# Designing a minibinder for a Nocardia proline carrier protein

The target is proline carrier protein from Nocardia.

Target sequence: MTQAELTNRLLDFIRERFLDNDPASDLDGVTPLLDWGILNSVNTMELISFIRTEFGCDIPQSSVNVRNFRNANCIAALVADATTEVREQSA

Starting binder: SEEEEEELFERAEKIVEPLADSFEEYIKRVGDVTDEERREARLDFEFKLMYLFSKLIEVVRRLQ

This is the structural model for those sequences.
């Protein structure tokens, strides 16, 4: 799954779960989710649970920070990196 | 359920918020940081504690 595909899947979840599928929302991969209040400490944890369930990806605690969760592109990059490292280290 | 999980996270935040307030006051008193750096550090602190709660909630769900 590409980073762009991950980003789109994350945006779909955010719209559905946190924005009530509002078609007026103008959400994309660079939307500053934390600055605009779309993500907060509570629903970011819900997003992490979705990532674990949907992609089989356990985001490391050291990666859970404001910089990595700033927008959907950053989150997708984090998911892509974590998935790649897990597969490469499983031997 | 998702509704029960969301409610648990909201309750967890009520526990975490006073700790984050204390942490932010500590940084303000002893740190040489800008207001933006202080707010970011506080949010990072909240993320770490809430992440721990998310792991505990996962354990509880498996027991049910």

All structures and effects on binding described here come from computation, not experiment.

## Where the binder meets the target's loop and the M45 helix

Problem 1. Binder D44 rests against target N65 and V66 and hydrogen-bonds to the V66 backbone. What does D44K do?

Solution. It is predicted to bind far worse than the parent, the best design so far. No reliable bound arrangement emerges, perhaps because lysine cannot replace aspartate's backbone bond.

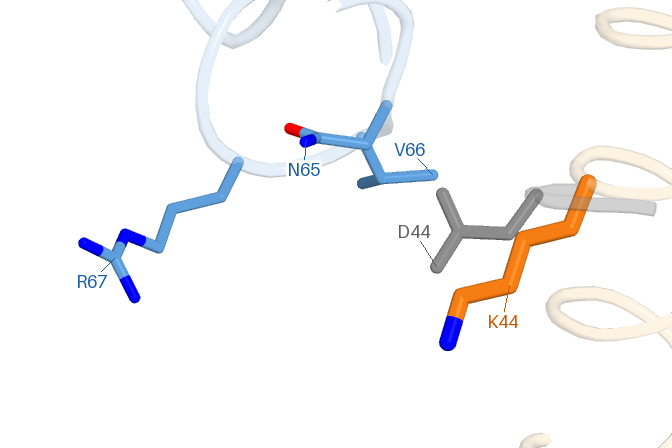
D44K beside target N65 and V66, with the old side chain gray, the new one orange and target residues blue. Dashes in these pictures mark polar contacts in a single prediction; a bond that most other predictions lack is treated as absent in the text.

Problem 2. Binder K48 hydrogen-bonds to the backbone of target Q61 and V64. How does K48F fare?

Solution. Predicted binding is about the same, so the parent stays. The ring lies against Q61, which may offset the lost bonds.

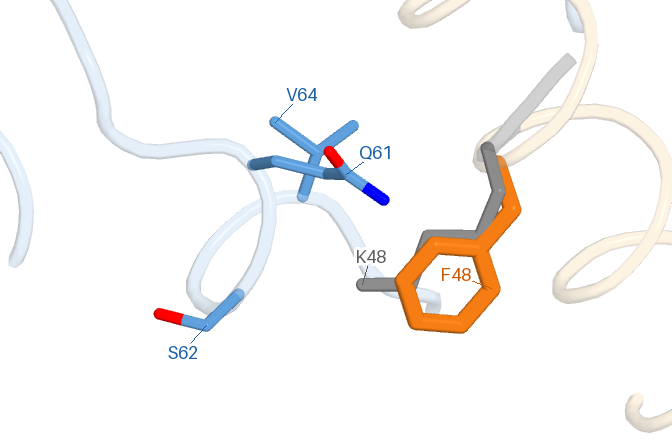
K48F near target Q61 and V64.

Problem 3. Binder F9 contacts target M45 and E46. What follows from F9Y?

Solution. The change is predicted to make little difference and is dropped. Tyrosine keeps only the M45 contact, and its hydroxyl seems to add nothing.

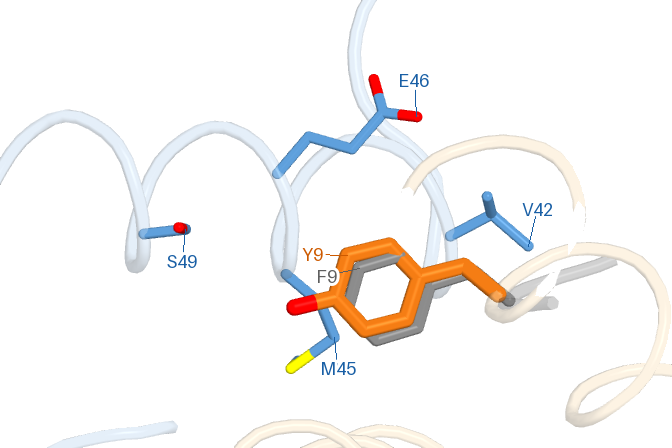
F9Y beside target M45 and E46.

Problem 4. What happens when K48M replaces the binder lysine bonded to target Q61 and V64?

Solution. Predicted binding holds level, and K48 remains. Methionine only grazes Q61, suggesting that the lysine's bonds contribute little overall.

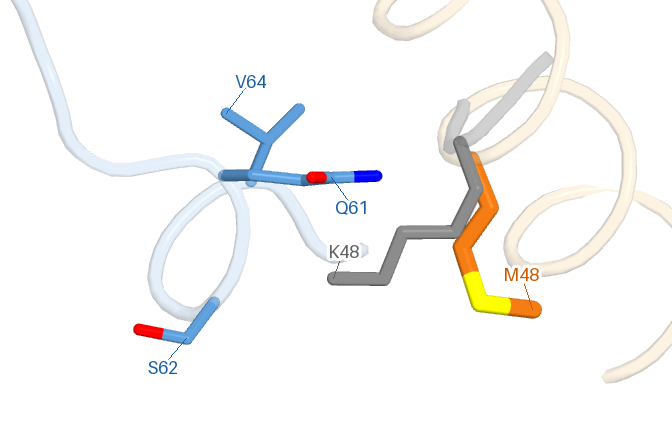
K48M near target Q61 and V64.

Problem 5. Binder L52 has no lasting contact with the target. Does L52R matter?

Solution. This design is predicted to bind much like the parent, which stays. Arginine reaches target Q61 and binder Y51 bonds to that residue's backbone, but binder D44 loses contact with target N65. These shifts may cancel.

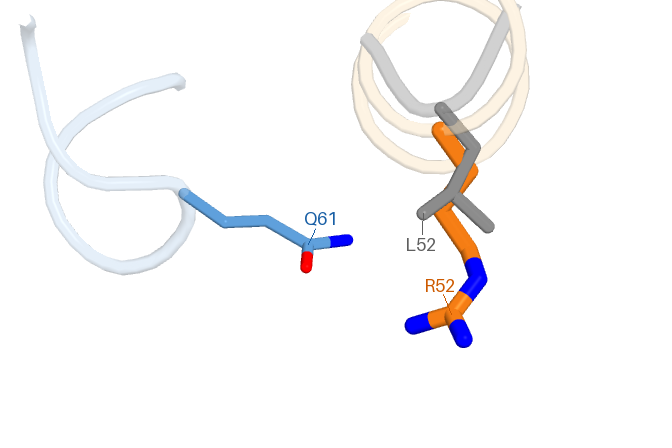
L52R beside target Q61.

## Around target R17 and E46

Problem 6. Binder E6 forms a salt bridge with target R17 but sits near the like charge of target E46. What does E6R do?

Solution. E6R is predicted to boost binding and joins the parent. Arginine forms a salt bridge with target E46, plausibly turning repulsion into attraction. Binder E10 and M50 gain contacts with target V42 and S41, respectively, and binder Y51 bonds to the backbone of target Q61.

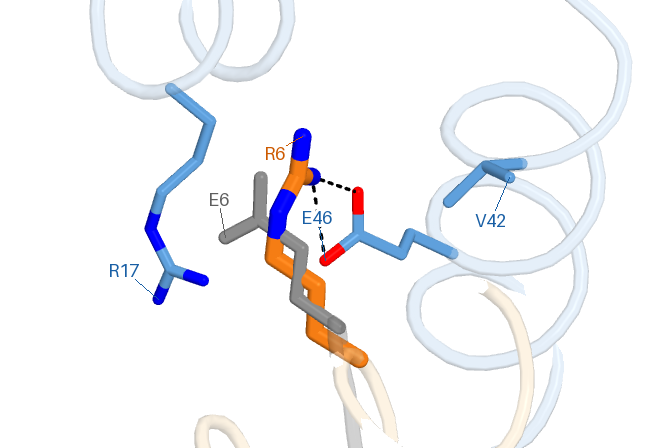
E6R with target R17, V42 and E46.

Problem 7. Binder F9 touches target M45, while binder E40 touches target V66 and pairs with target R70. How do F9W and E40Q fare together?

Solution. The pair is predicted to diminish binding and is discarded. Tryptophan contacts target V42 and M45, while glutamine loses the salt bridge and only brushes V66. Either the added bulk or the lost charge could be responsible.

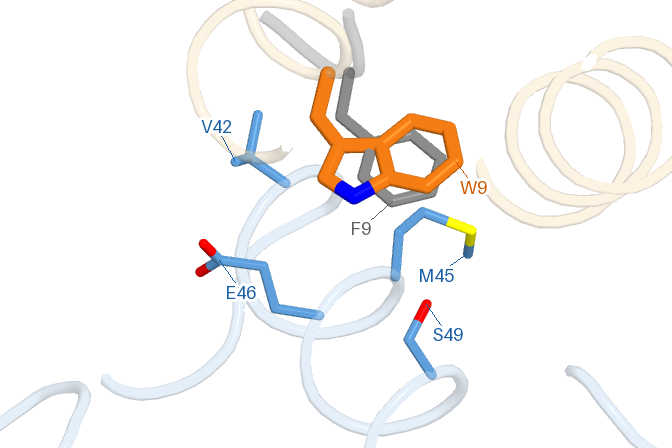
F9W beside target V42 and M45.

## The surface between target S41 and Q61

Problem 8. Binder Y51 lies against target Q61 and V64 and hydrogen-bonds to the backbone of target I59 and Q61. What comes of Y51F?

Solution. Predicted binding hardly moves, and the parent keeps tyrosine. Phenylalanine gives up both bonds but adds target M45 and I48, apparently an even trade of polar for nonpolar contact.

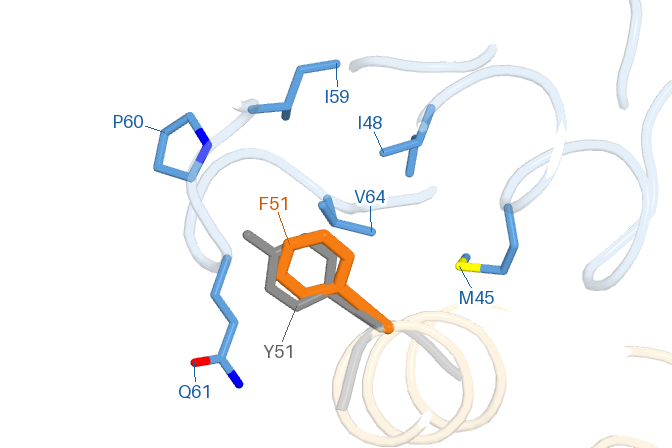
Y51F among target M45, I48, I59 and Q61.

Problem 9. Binder F47 contacts target L34, S41, T44, V64, N65 and V66. What is the effect of F47L?

Solution. The leucine design is predicted to bind better and becomes the parent. It no longer reaches L34 or V64, and the bonds from binder E40 to target R70 and binder K48 to target Q61 disappear. The contacts do not explain the gain, though a smaller side chain may fit more easily.

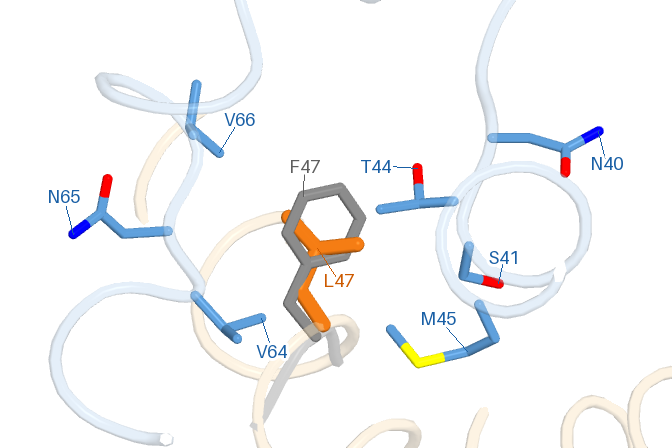
F47L among target S41, T44, N65 and V66.

Problem 10. Binder E46 touches and hydrogen-bonds to target S41, and binder K48 bonds to the backbone of target V64. What do E46Y and K48L do together?

Solution. They are predicted to diminish binding sharply, and neither is kept. The model cannot place the binder with confidence. Since position 48 tolerates other nonpolar residues in earlier steps, the bulky tyrosine is the likelier cause, but neither change is tested alone.

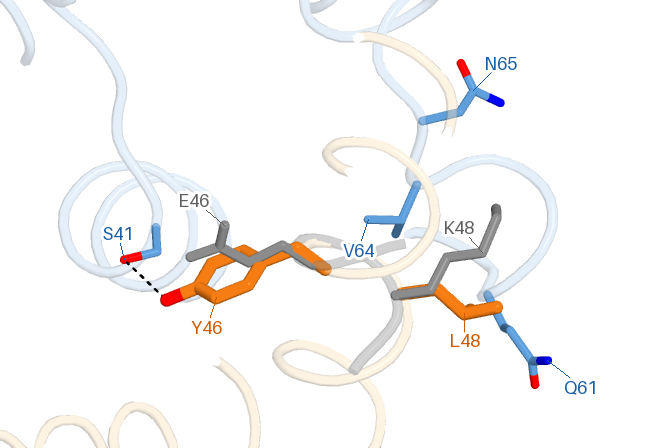
E46Y and K48L with target S41, Q61 and V64.

## The target helix carrying V42, M45 and E46

Problem 11. Binder R6 lies against target E46. How does R6D compare?

Solution. It is predicted to bind worse, so arginine stays. Aspartate makes no stable contact, and binder E5 and E46 lose their hydrogen bonds to target S49 and S41, respectively. As with the original glutamate, a negative charge probably suits the neighborhood of target E46 poorly.

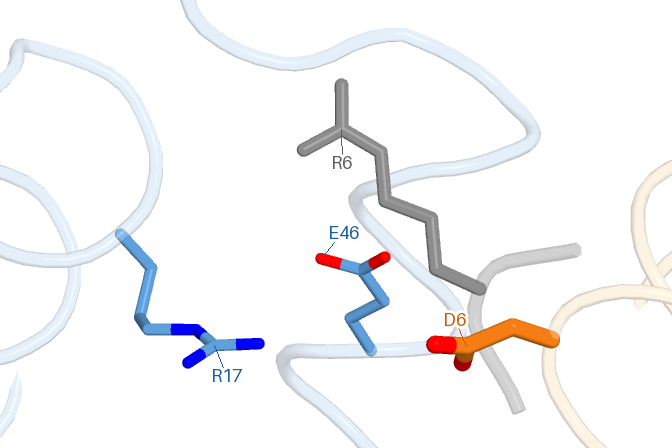
R6D near target R17 and E46.

Problem 12. Binder F9 contacts target M45 and E46. Binder Y51 touches target M45, Q61 and V64 and bonds to the I59 backbone. What results from F9L with Y51F?

Solution. Together they are predicted to boost binding, and both enter the parent. L9 keeps M45, while F51 loses the bond and adds target I48 and P60. Binder S54 now meets M45, and binder E40 again pairs with target R70. Packing around M45 may improve. Y51F alone is neutral in an earlier parent, which points to leucine or to the combination.

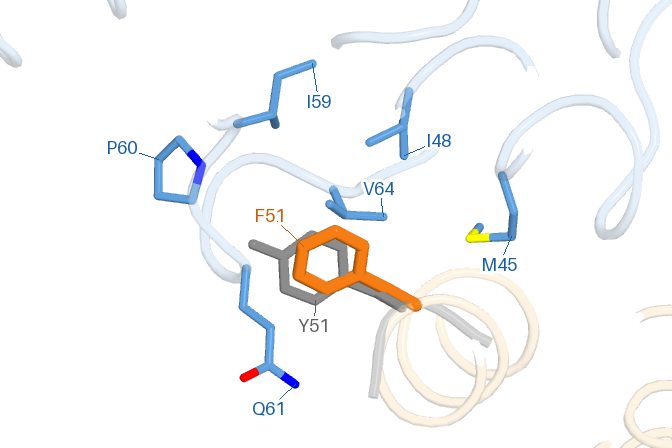
Y51F with target M45, I48, P60 and V64.

## Along the binder's second helix and its neighbor

Problem 13. Binder D44 touches target N65 and bonds to the backbone of target V66. What does D44L do?

Solution. This change is predicted to diminish binding and is dropped. Leucine keeps the N65 contact without the bond, and binder L47 loses target S41 and V66. Taken with D44K, this suggests that the position needs a hydrogen-bond acceptor.

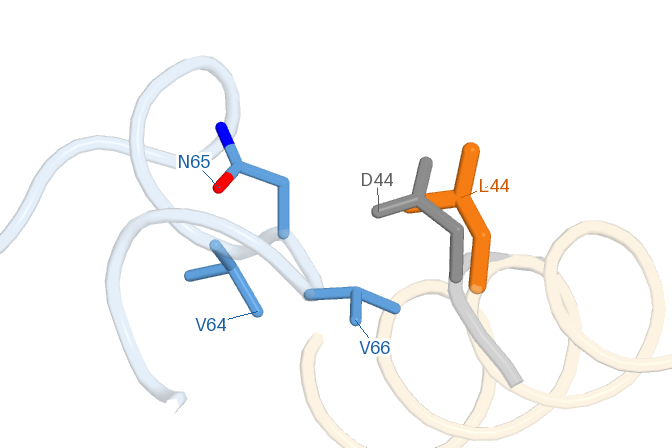
D44L beside target N65 and V66.

Problem 14. Binder E46 hydrogen-bonds to target S41, while binder L52 has no steady partner. How do E46K and L52R fare?

Solution. Predicted binding is essentially unchanged, and the parent stands. Lysine touches S41 without the bond, and arginine hydrogen-bonds to target Q61. One bond may replace the other, or neither may matter much.

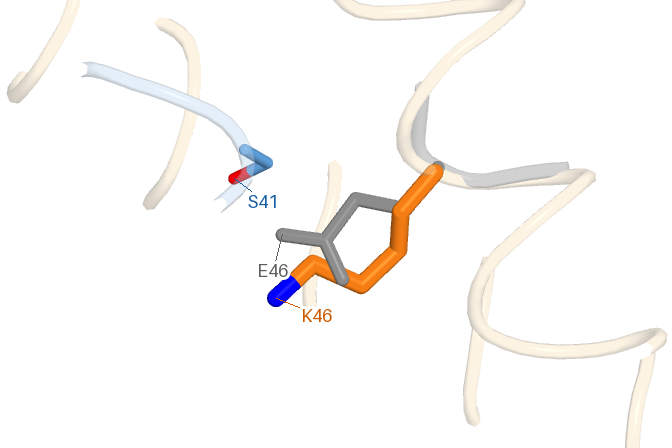
E46K beside target S41.

Problem 15. Binder M50 sits against target S41, V42 and M45. What follows from M50Q?

Solution. The design is predicted to bind far worse, so methionine remains. Glutamine keeps S41 and M45 but loses V42, and binder E46 parts from S41. A polar amide is probably a poor match for this largely nonpolar patch.

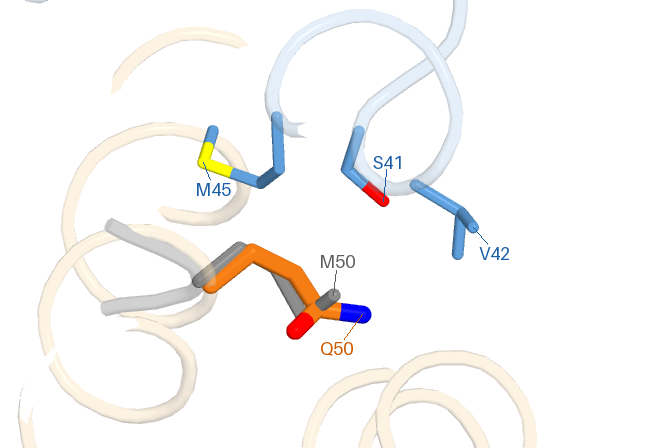
M50Q among target S41, V42 and M45.

Problem 16. Binder L9 touches target M45, and binder L52 makes no regular contact. What do L9F and L52R do together?

Solution. The pair is predicted to diminish binding and is not kept. Phenylalanine adds target V42 and E46, arginine just skims target Q61, and binder S54 loses M45. L52R is neutral alone in step 5, so the larger residue at position 9 is the likelier cause, despite its extra contacts.

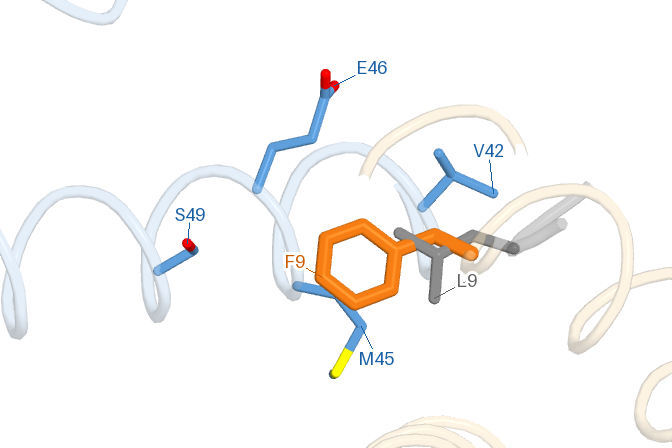
L9F with target V42, M45 and E46.

## The whole interface

The best design carries E6R, F9L, F47L and Y51F, and is predicted to bind far better than the starting binder.

Final sequence: SEEEERELLERAEKIVEPLADSFEEYIKRVGDVTDEERREARLDFELKLMFLFSKLIEVVRRLQ

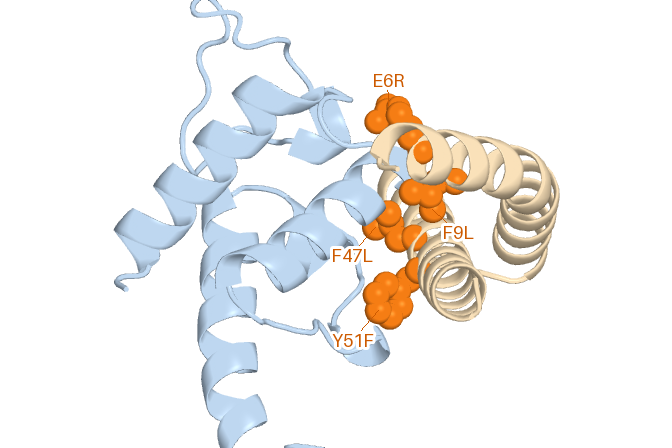
The final complex, with the target pale blue, the binder pale orange and the side chains that differ from the start as orange spheres.

The predictions favor a nonpolar center of moderate bulk. Binder L9, M50 and F51 gather around target M45, while binder L47 covers target T44 and V66. Support for L47 and M50 comes from single changes, whereas L9 and F51 earn their place as a pair.

Around that center, they favor aspartate at binder position 44, bonded to the backbone of target V66, and arginine at position 6, facing target E46. Binder E40 may help by pairing with target R70. Binder positions 48 and 52 appear more tolerant.

The predictions argue against lysine or leucine at binder position 44, glutamine at 50 and a negative charge at 6. Large rings at 9 or 46 also call for caution, although that evidence comes from combined changes.